A minibinder for coatomer subunit zeta

A glycine lies midway along the helix at the centre of this site, leaving an open patch among larger side chains. Strands and loops border the helix, offering both nonpolar surface and exposed backbone. The target is coatomer subunit zeta from Saponaria officinalis, part of the COPI vesicle coat, and the binder is a helical protein of 88 residues.

Target sequence: MAYRDLTPLVKNILLLDSEGKRVAVKYYSDDWGTHAAKLAYEKSVFTKTQKTNARTEAEITMFDNHIVIYKFVQDLHVFVTGGDDENELILDAVLQGFFDAVTLLLRNKVDKSEAL

Starting binder sequence: SAIQELLDLIQDLKDMVEIIQKHFKDPGADREESLRALRGFRASEELRALFESLFEGINRRRRNLYRSEHSRRLREKRAELRREERRQ

Here is the predicted structure of the unmutated complex.
């Protein structure tokens, strides 16, 4: 049987700060073959989304054959990227889970600091 | 330290997402095996519960993803964005 290269559902997850700098990133696909390509993508997605009000509801954008679902909390911008052919509602569900996990982490660190 | 705890947890989040996407893109993936892998992370009980809930929610919600106003808004926005792309 011939080898098949299945495209991942999620191509990357980005946590960027309010200036667009990396807090944490993970790339699951080879669409961005170099470190420079990854940084350029991160700058592009930040620039495209930074002025939107993505704090109440997750938002969606598309460019370069990708779907990006994103949402902001405090000074963090959270992004999930999938291919142009993916179901945006499944990507949204992944973003919501990741966003909730990040939010829980932020609340736990604040609570620990205040208790000490 | 608090910084090291944050870095460890971020790594767990990224690894948990990898398990989820492997499951949903691999037609041979076993549901119980994927759940066991999620349960094996050192993350807090709350974090593991969130990701298990996400995993099960995606399984259950494939039919129900379209019901909320938020979901309708995303579908409509994607359709708008795709139309704009085709005009270029």
């Amino acid at each position: 049987m011939a080898y098949r290269d299945l495209t991942p559902l999620v191509k990357n997850i980005l946590l960027l700060d309010s200036e667009g700098k990396r807090v944490a990133v993970k790339y699951y696909s080879d669409d961005w073959g170099t470190h420079a390509a990854k940084l350029a993508y991160e700058k592009s997605v930040f620039t495209k989304t930074q002025k939107t009000n993505a704090r109440t509801e997750a938002e969606i954008t598309m460019f370069d054959n990708h779907i990006v679902i994103y949402k902001f909390v405090q000074d963090l911008h959270v992004f999930v990227t999938g291919g142009d052919d993916e179901n945006e509602l499944i990507l949204d569900a992944v973003l919501q889970g990741f966003f909730d996990a990040v939010t829980l982490l932020l609340r736990n660190k604040v609570d620990k600091s205040e208790a000490l | 330290s608090a910084i090291q705890e944050l870095l460890d947890l971020i790594q767990d989040l990224k690894d948990m997402v990898e398990i989820i996407q492997k499951h949903f893109k691999d037609p041979g993936a076993d549901r119980e095996e994927s759940l066991r892998a999620l349960r094996g992370f050192r993350a807090s009980e709350e974090l593991r519960a969130l990701f298990e809930s996400l995993f099960e929610g995606i399984n259950r919600r494939r039919r129900n993803l379209y019901r909320s106003e938020h979901s309708r808004r995303l579908r409509e926005k994607r359709a708008e964005l795709r139309r704009e792309e085709r005009r270029q």

The binder meets the target mainly through its first, third and fourth helices. Each candidate is made by mutating the template, the best design so far, and is compared with it. All structures and outcomes here are computed predictions about the interface, and none is a measurement.

1. R73N alters the binder's fourth helix, where R73 forms a salt bridge with target E59 and a hydrogen bond to the backbone of target A58. The candidate performs about as well as the template in silico and is not kept. The shorter, neutral asparagine has no lasting contact, while binder E5 pairs with target K109 elsewhere. Either the arginine's bonds are worth little, as is common for exposed polar contacts, or the new pair offsets their loss.

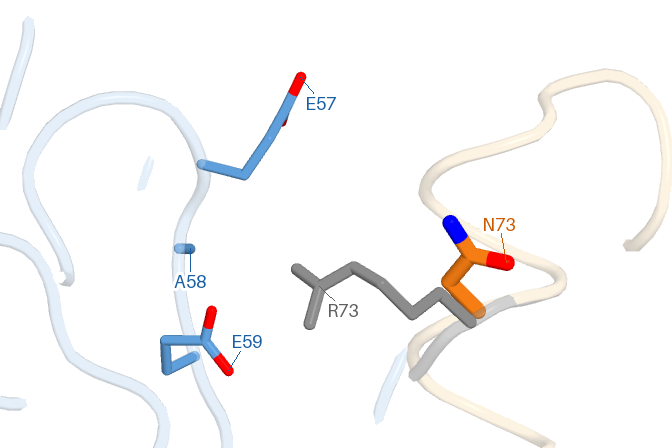
R73N near target E57, A58 and E59, with the old side chain in gray, the new one in orange and target residues in blue. In every panel, a dashed line is a polar contact in that particular model; only those that persist from model to model count as bonds in the text.

2. L6S replaces a leucine in the binder's first helix that has no stable contact with the target. Predicted binding is essentially unchanged, and the starting design remains the template. The serine forms a hydrogen bond with target K109, but a bond to a flexible lysine probably does little more than replace one to water.

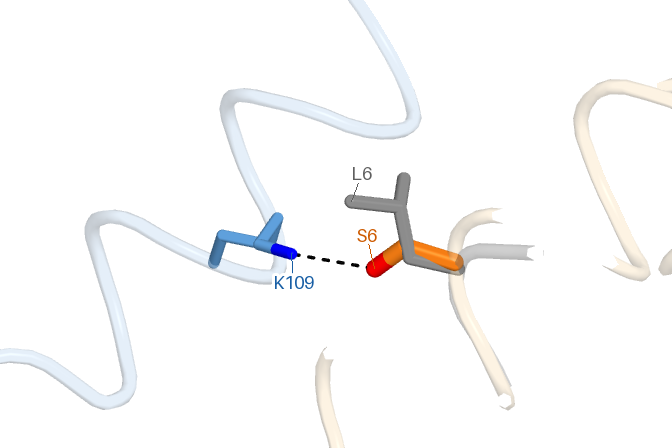
L6S beside target K109.

3. A2R lies at the start of the binder's first helix, where A2 only grazes target K109. The candidate comes out level in silico and is set aside. The arginine rests against target L106. Binder L7 and I10 gain packing against target strand residues, while binder L13 and L47 lose it against target A101, so the gains and losses may simply cancel.

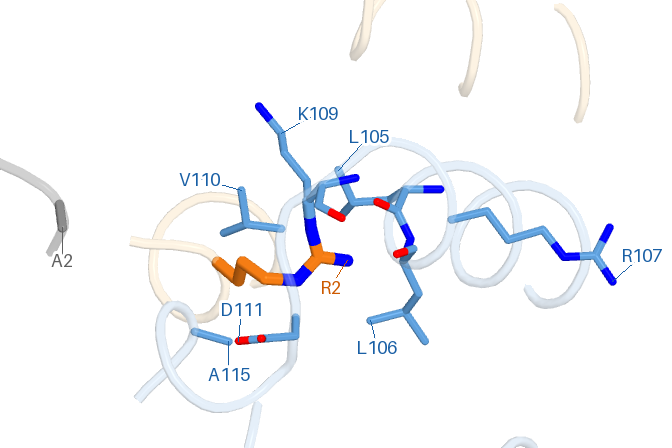
A2R with target L105, L106, K109 and their neighbours, the old binder laid onto the new pose.

4. G57S/H70E changes the binder's third and fourth helices together. Binder G57 has no regular contact, whereas H70 hydrogen-bonds to target E57 and D92 and lies against target A58. This candidate is predicted to bind more tightly and becomes the template. The serine just brushes target A93, and the glutamate sits near the like charge of target D92, which hardly explains a gain. Elsewhere, binder R61 takes over from L65 and Y66 in packing against target L89 and bonds to its backbone, and binder K25 bonds to the backbone of target T7. Replacing glycine may steady the third helix, but neither mutation is tested alone, so neither can take the credit.

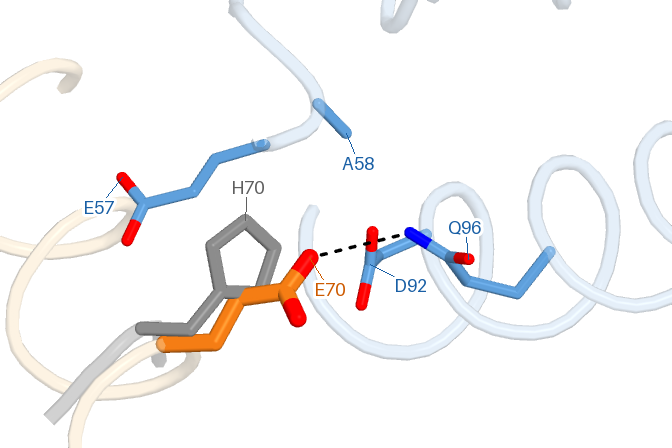
H70E among target E57, A58, D92 and Q96.

5. E46K/L47N affects neighbours in the binder's third helix. Both E46 and L47 lean on target L104, and L47 also covers target A101. The pair underperforms in silico and is dropped. Neither new side chain keeps a firm contact, and packing shifts farther along the helix. Losing a leucine from a nonpolar patch is a plausible cause, though its effect cannot be separated from that of the charge reversal.

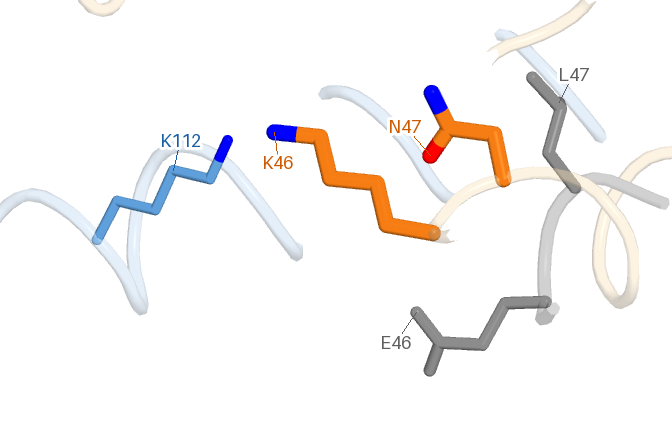
E46K/L47N with target K112, the old binder laid onto the new pose.

6. D15A removes a carboxylate from the binder's first helix, at a position with no persistent target contact in the template. The candidate is predicted to bind more weakly, so D15 stays. The model cannot place this binder on the target with confidence, and the aspartate's contacts offer no explanation.

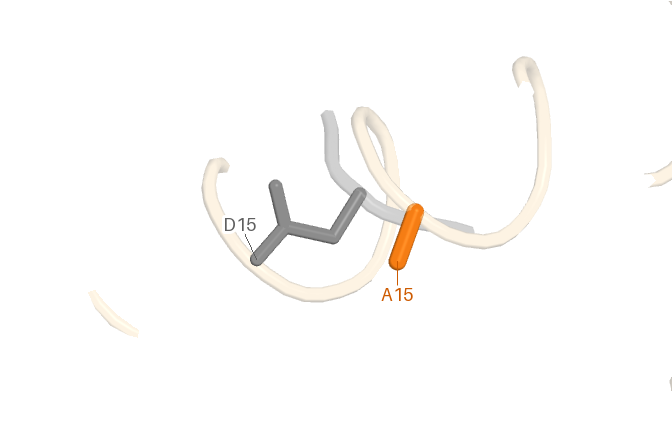
D15A, with no target residue near enough to be drawn.

7. L9I exchanges binder L9, which packs against target L105, for its isomer. Weaker binding is predicted, and the template stands. Isoleucine still reaches target L105, but binder K25 loses its contacts with target T7 and P8, and binder R61 no longer packs against target L89. Branching next to the backbone may seat the helix a little differently, with consequences at distant parts of the interface.

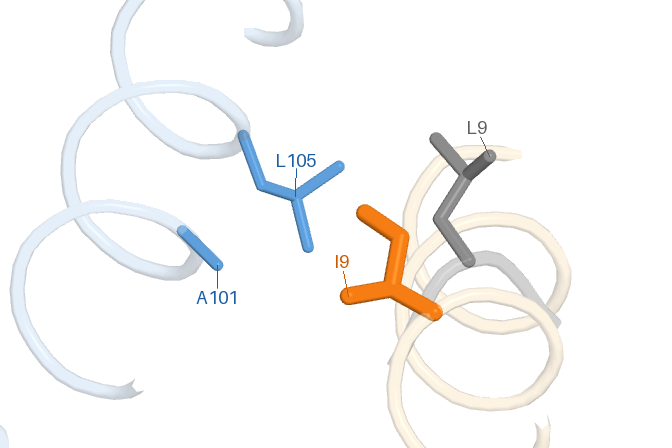
L9I facing target A101 and L105.

8. Q21K falls later in the binder's first helix. Q21 nestles against the target loop of P8, L9 and V10 and hydrogen-bonds to the backbone of the last two. The candidate underperforms by a wide margin in silico and is discarded. No reliable bound arrangement emerges. A glutamine amide can both donate and accept hydrogen bonds, whereas lysine only donates and brings a charge, so it probably cannot match this stretch of backbone.

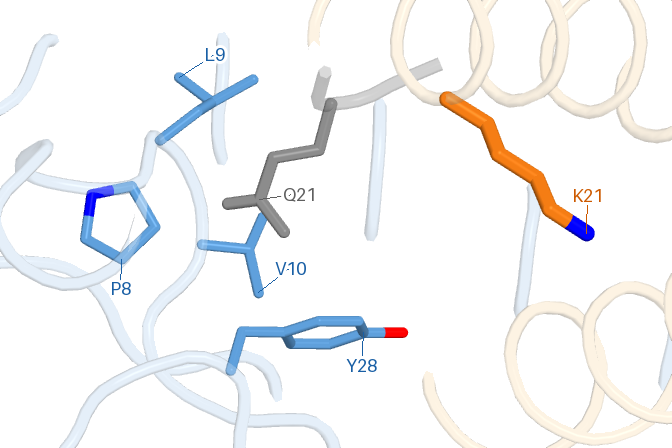
Q21K beside target P8, L9, V10 and Y28, the variant laid onto the earlier design's pose.

9. L54M concerns the binder's third helix, where L54 sits on target A93 and V94. The mutation outperforms the template in silico and is carried forward. Methionine keeps the contact with target V94 and lies over target G97, the helix's glycine, although binder K25 loses its bond to target T7. The likely advantage is a flexible, unbranched nonpolar chain that can settle into the space a glycine leaves.

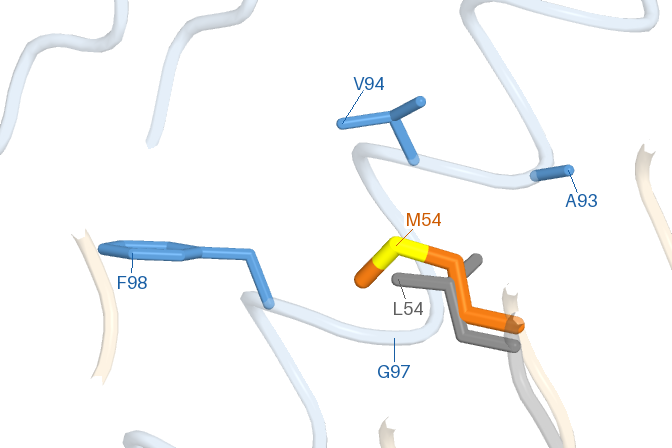
L54M against target A93, V94, G97 and F98.

10. S53V changes the adjacent binder residue, a serine with no sustained target contact. The prediction is for weaker binding, and the serine is retained. Valine does not engage the target either. The first helix gains some nonpolar contacts, while binder E18 leaves target Y28 and binder L47 leaves target L104. These scattered changes give no clear reason, though valine's modest preference for helices may contribute.

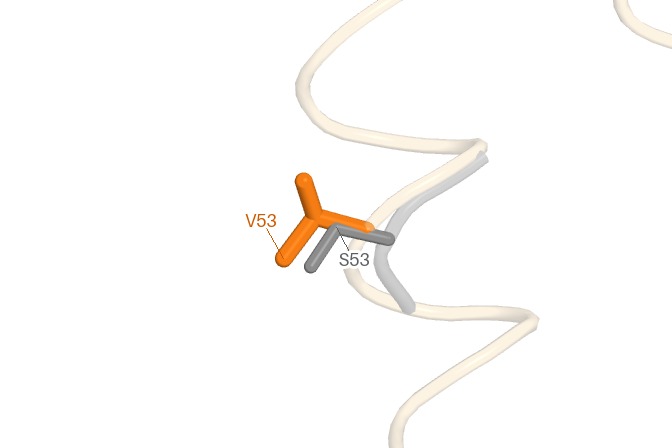
S53V, with no target residue close enough to appear.

11. L50Y puts an aromatic ring in the binder's third helix, where L50 packs against target D100 and A101. The candidate is predicted to bind far more weakly and is not adopted. Its position on the target becomes uncertain. The two helices approach closely here, and a rigid tyrosine is probably too large for the gap.

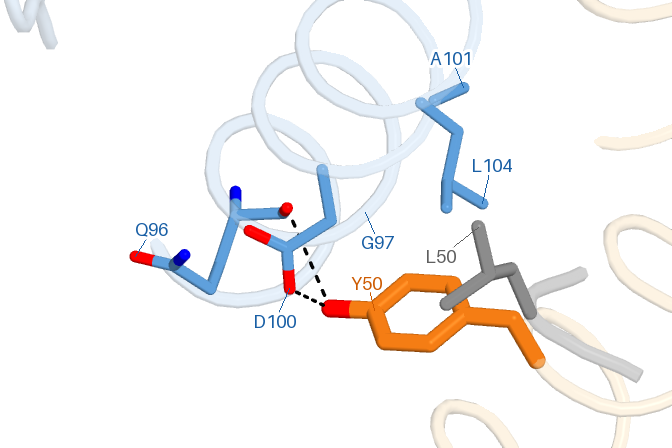
L50Y with target Q96, G97, D100, A101 and L104.

12. L50A replaces the same binder leucine, on target D100 and A101, with a methyl side chain. It underperforms in silico, less severely than tyrosine, and L50 remains. Alanine gives up both contacts and only skims target L104. Together the two candidates suggest a space of limited size, which leucine fills, alanine leaves partly empty and tyrosine overfills.

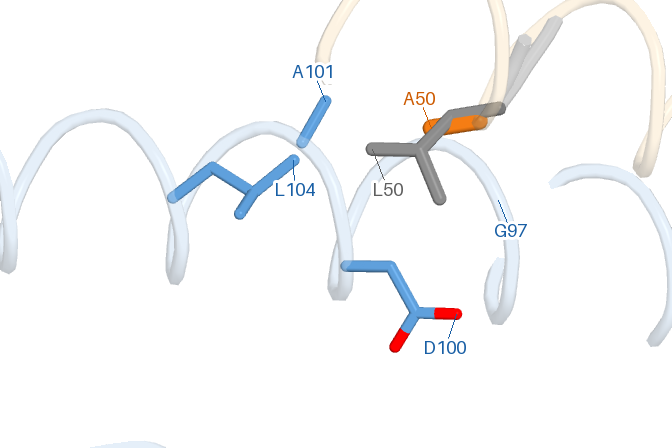
L50A with target G97, D100, A101 and L104.

13. E18F/Q21V makes two positions in the binder's first helix nonpolar. E18 rests on target Y28, and Q21 holds the target loop from P8 to V10 by packing and backbone hydrogen bonds. Much weaker binding is predicted, and the template is unchanged. The binder shifts, phenylalanine finds no lasting partner, and valine merely touches target L9. Loss of the glutamine's hydrogen bonds would fit the result with Q21K, but E18F may share the responsibility.

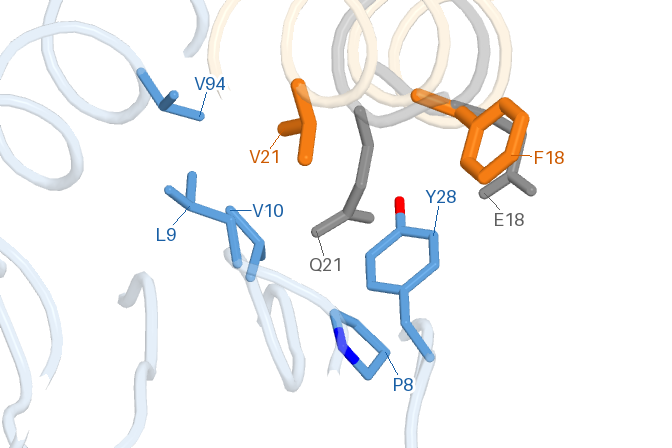
E18F/Q21V near target P8, L9, V10, Y28 and V94.

14. K14M sits in the middle of the binder's first helix. K14 packs against target K26 and hydrogen-bonds to the backbone of target V25, while its own backbone bonds to target Y28. The candidate is predicted to bind more tightly and becomes the template. Methionine keeps the bond to Y28 and spreads across target I13, A24, V25, K26 and F98. Binder D15 now forms a salt bridge with target K26, and binder V17 and F51 gain packing on the target helix. This largely nonpolar recess probably suits a chain of similar length without the charge, especially beside a target lysine.

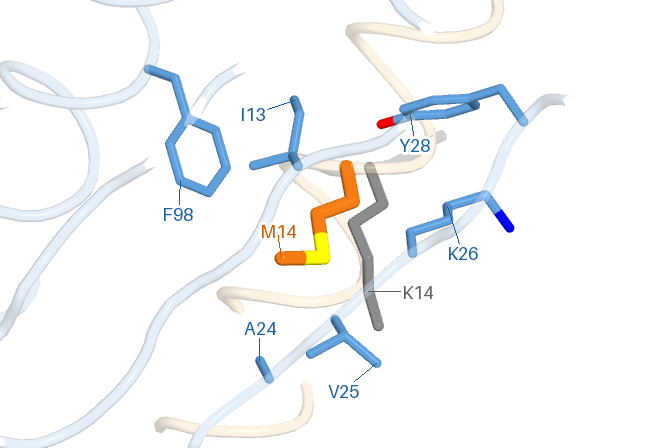
K14M among target I13, A24, V25, K26, Y28 and F98.

15. A2E returns to the binder's N-terminal end, where A2 has no steady contact in the current template. It makes no appreciable difference in silico and is not kept. Glutamate also stays clear of the target. Since arginine was likewise neutral, this position appears indifferent to charge.

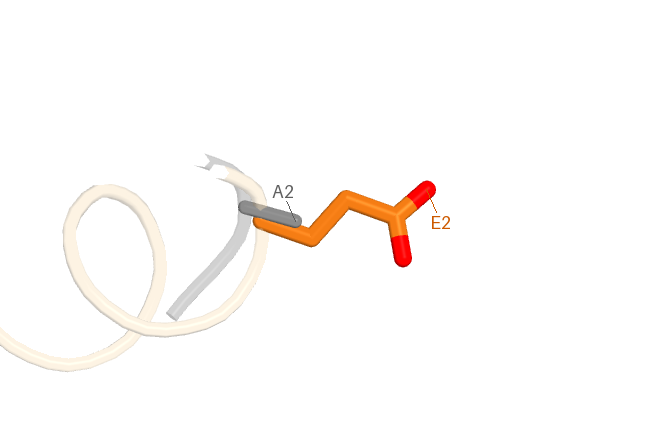
A2E, with no target residue within drawing range.

16. M54N places a short polar side chain where binder M54 covers target V94 and G97. The candidate underperforms heavily in silico, so methionine stays. Asparagine still touches target G97 and adds a hydrogen bond to the backbone of target A93, but both it and binder V17 are now out of contact with target V94. The new bond apparently cannot repay the loss of nonpolar packing, which leucine and methionine both provide.

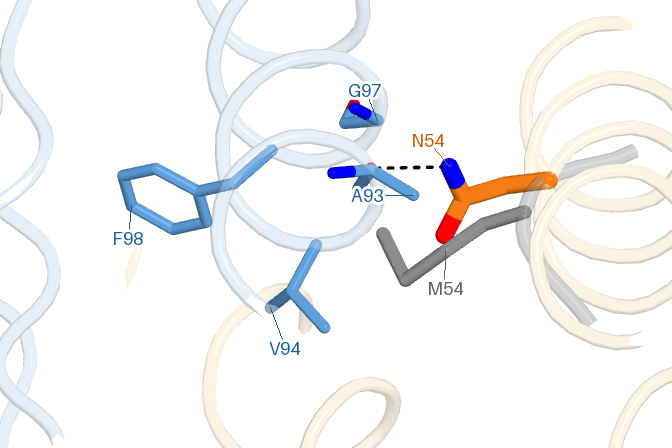
M54N against target A93, V94, G97 and F98.

17. I58L moves a side-chain branch in the binder's third helix, where I58 packs against target I90. The candidate is predicted to bind much more weakly and is dropped. Leucine turns to target A93 and V94 instead. Despite new contacts from binder E46 and L65, binder L13, V17 and L47 lose their packing on target L105, V94 and A101, respectively. Leucine probably intrudes near binder M54 and unsettles the fit along the target helix.

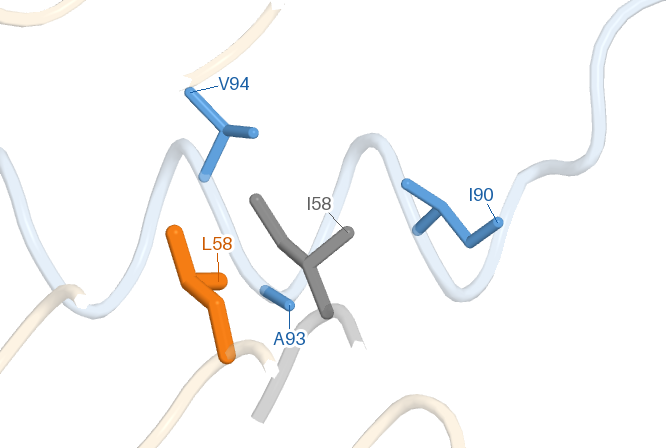
I58L beside target I90, A93 and V94.

The best design overall is the template from candidate 14, carrying K14M/L54M/G57S/H70E. It is predicted to bind far more tightly than the starting design, and its interface is modelled with confidence.

Final binder sequence: SAIQELLDLIQDLMDMVEIIQKHFKDPGADREESLRALRGFRASEELRALFESMFESINRRRRNLYRSEESRRLREKRAELRREERRQ

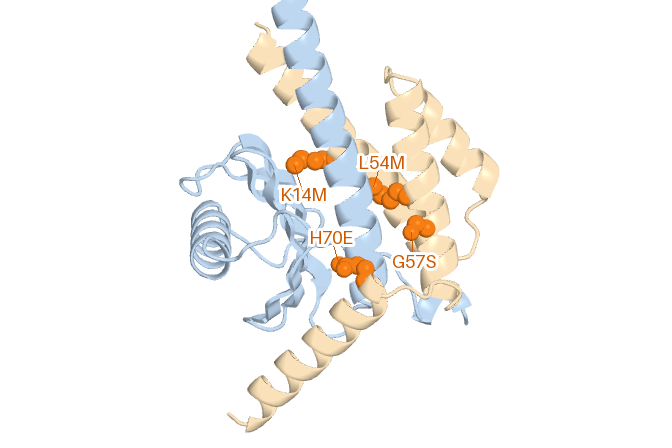
The final complex, with the target in pale blue, the binder in pale orange and the side chains that differ from the start as orange spheres.

The predictions favor a binder that covers the target helix from I90 to L105 with closely fitted nonpolar side chains. Methionine suits binder position 54, over target V94 and G97, and position 14, between the target's strands and F98. Leucine is preferred at binder positions 9 and 50 and isoleucine at 58, while L47 probably helps cover target A101 and L104. Among polar residues, binder Q21 has the strongest support, bonding to the target backbone around V10. Binder D15 and S53 are also worth keeping, for less clear reasons, and S57 and E70 are supported only as a pair.

The fourth helix adds contacts, including binder L74 on target I60 and L89 and binder R78 with target E88, but these are untested. Binder positions 2, 6 and 73 tolerate the mutations tried. The predictions argue against a ring or a cavity at binder position 50, a short polar group at 54, and loss of the amide at 21. They also caution against treating leucine and isoleucine as interchangeable on this surface.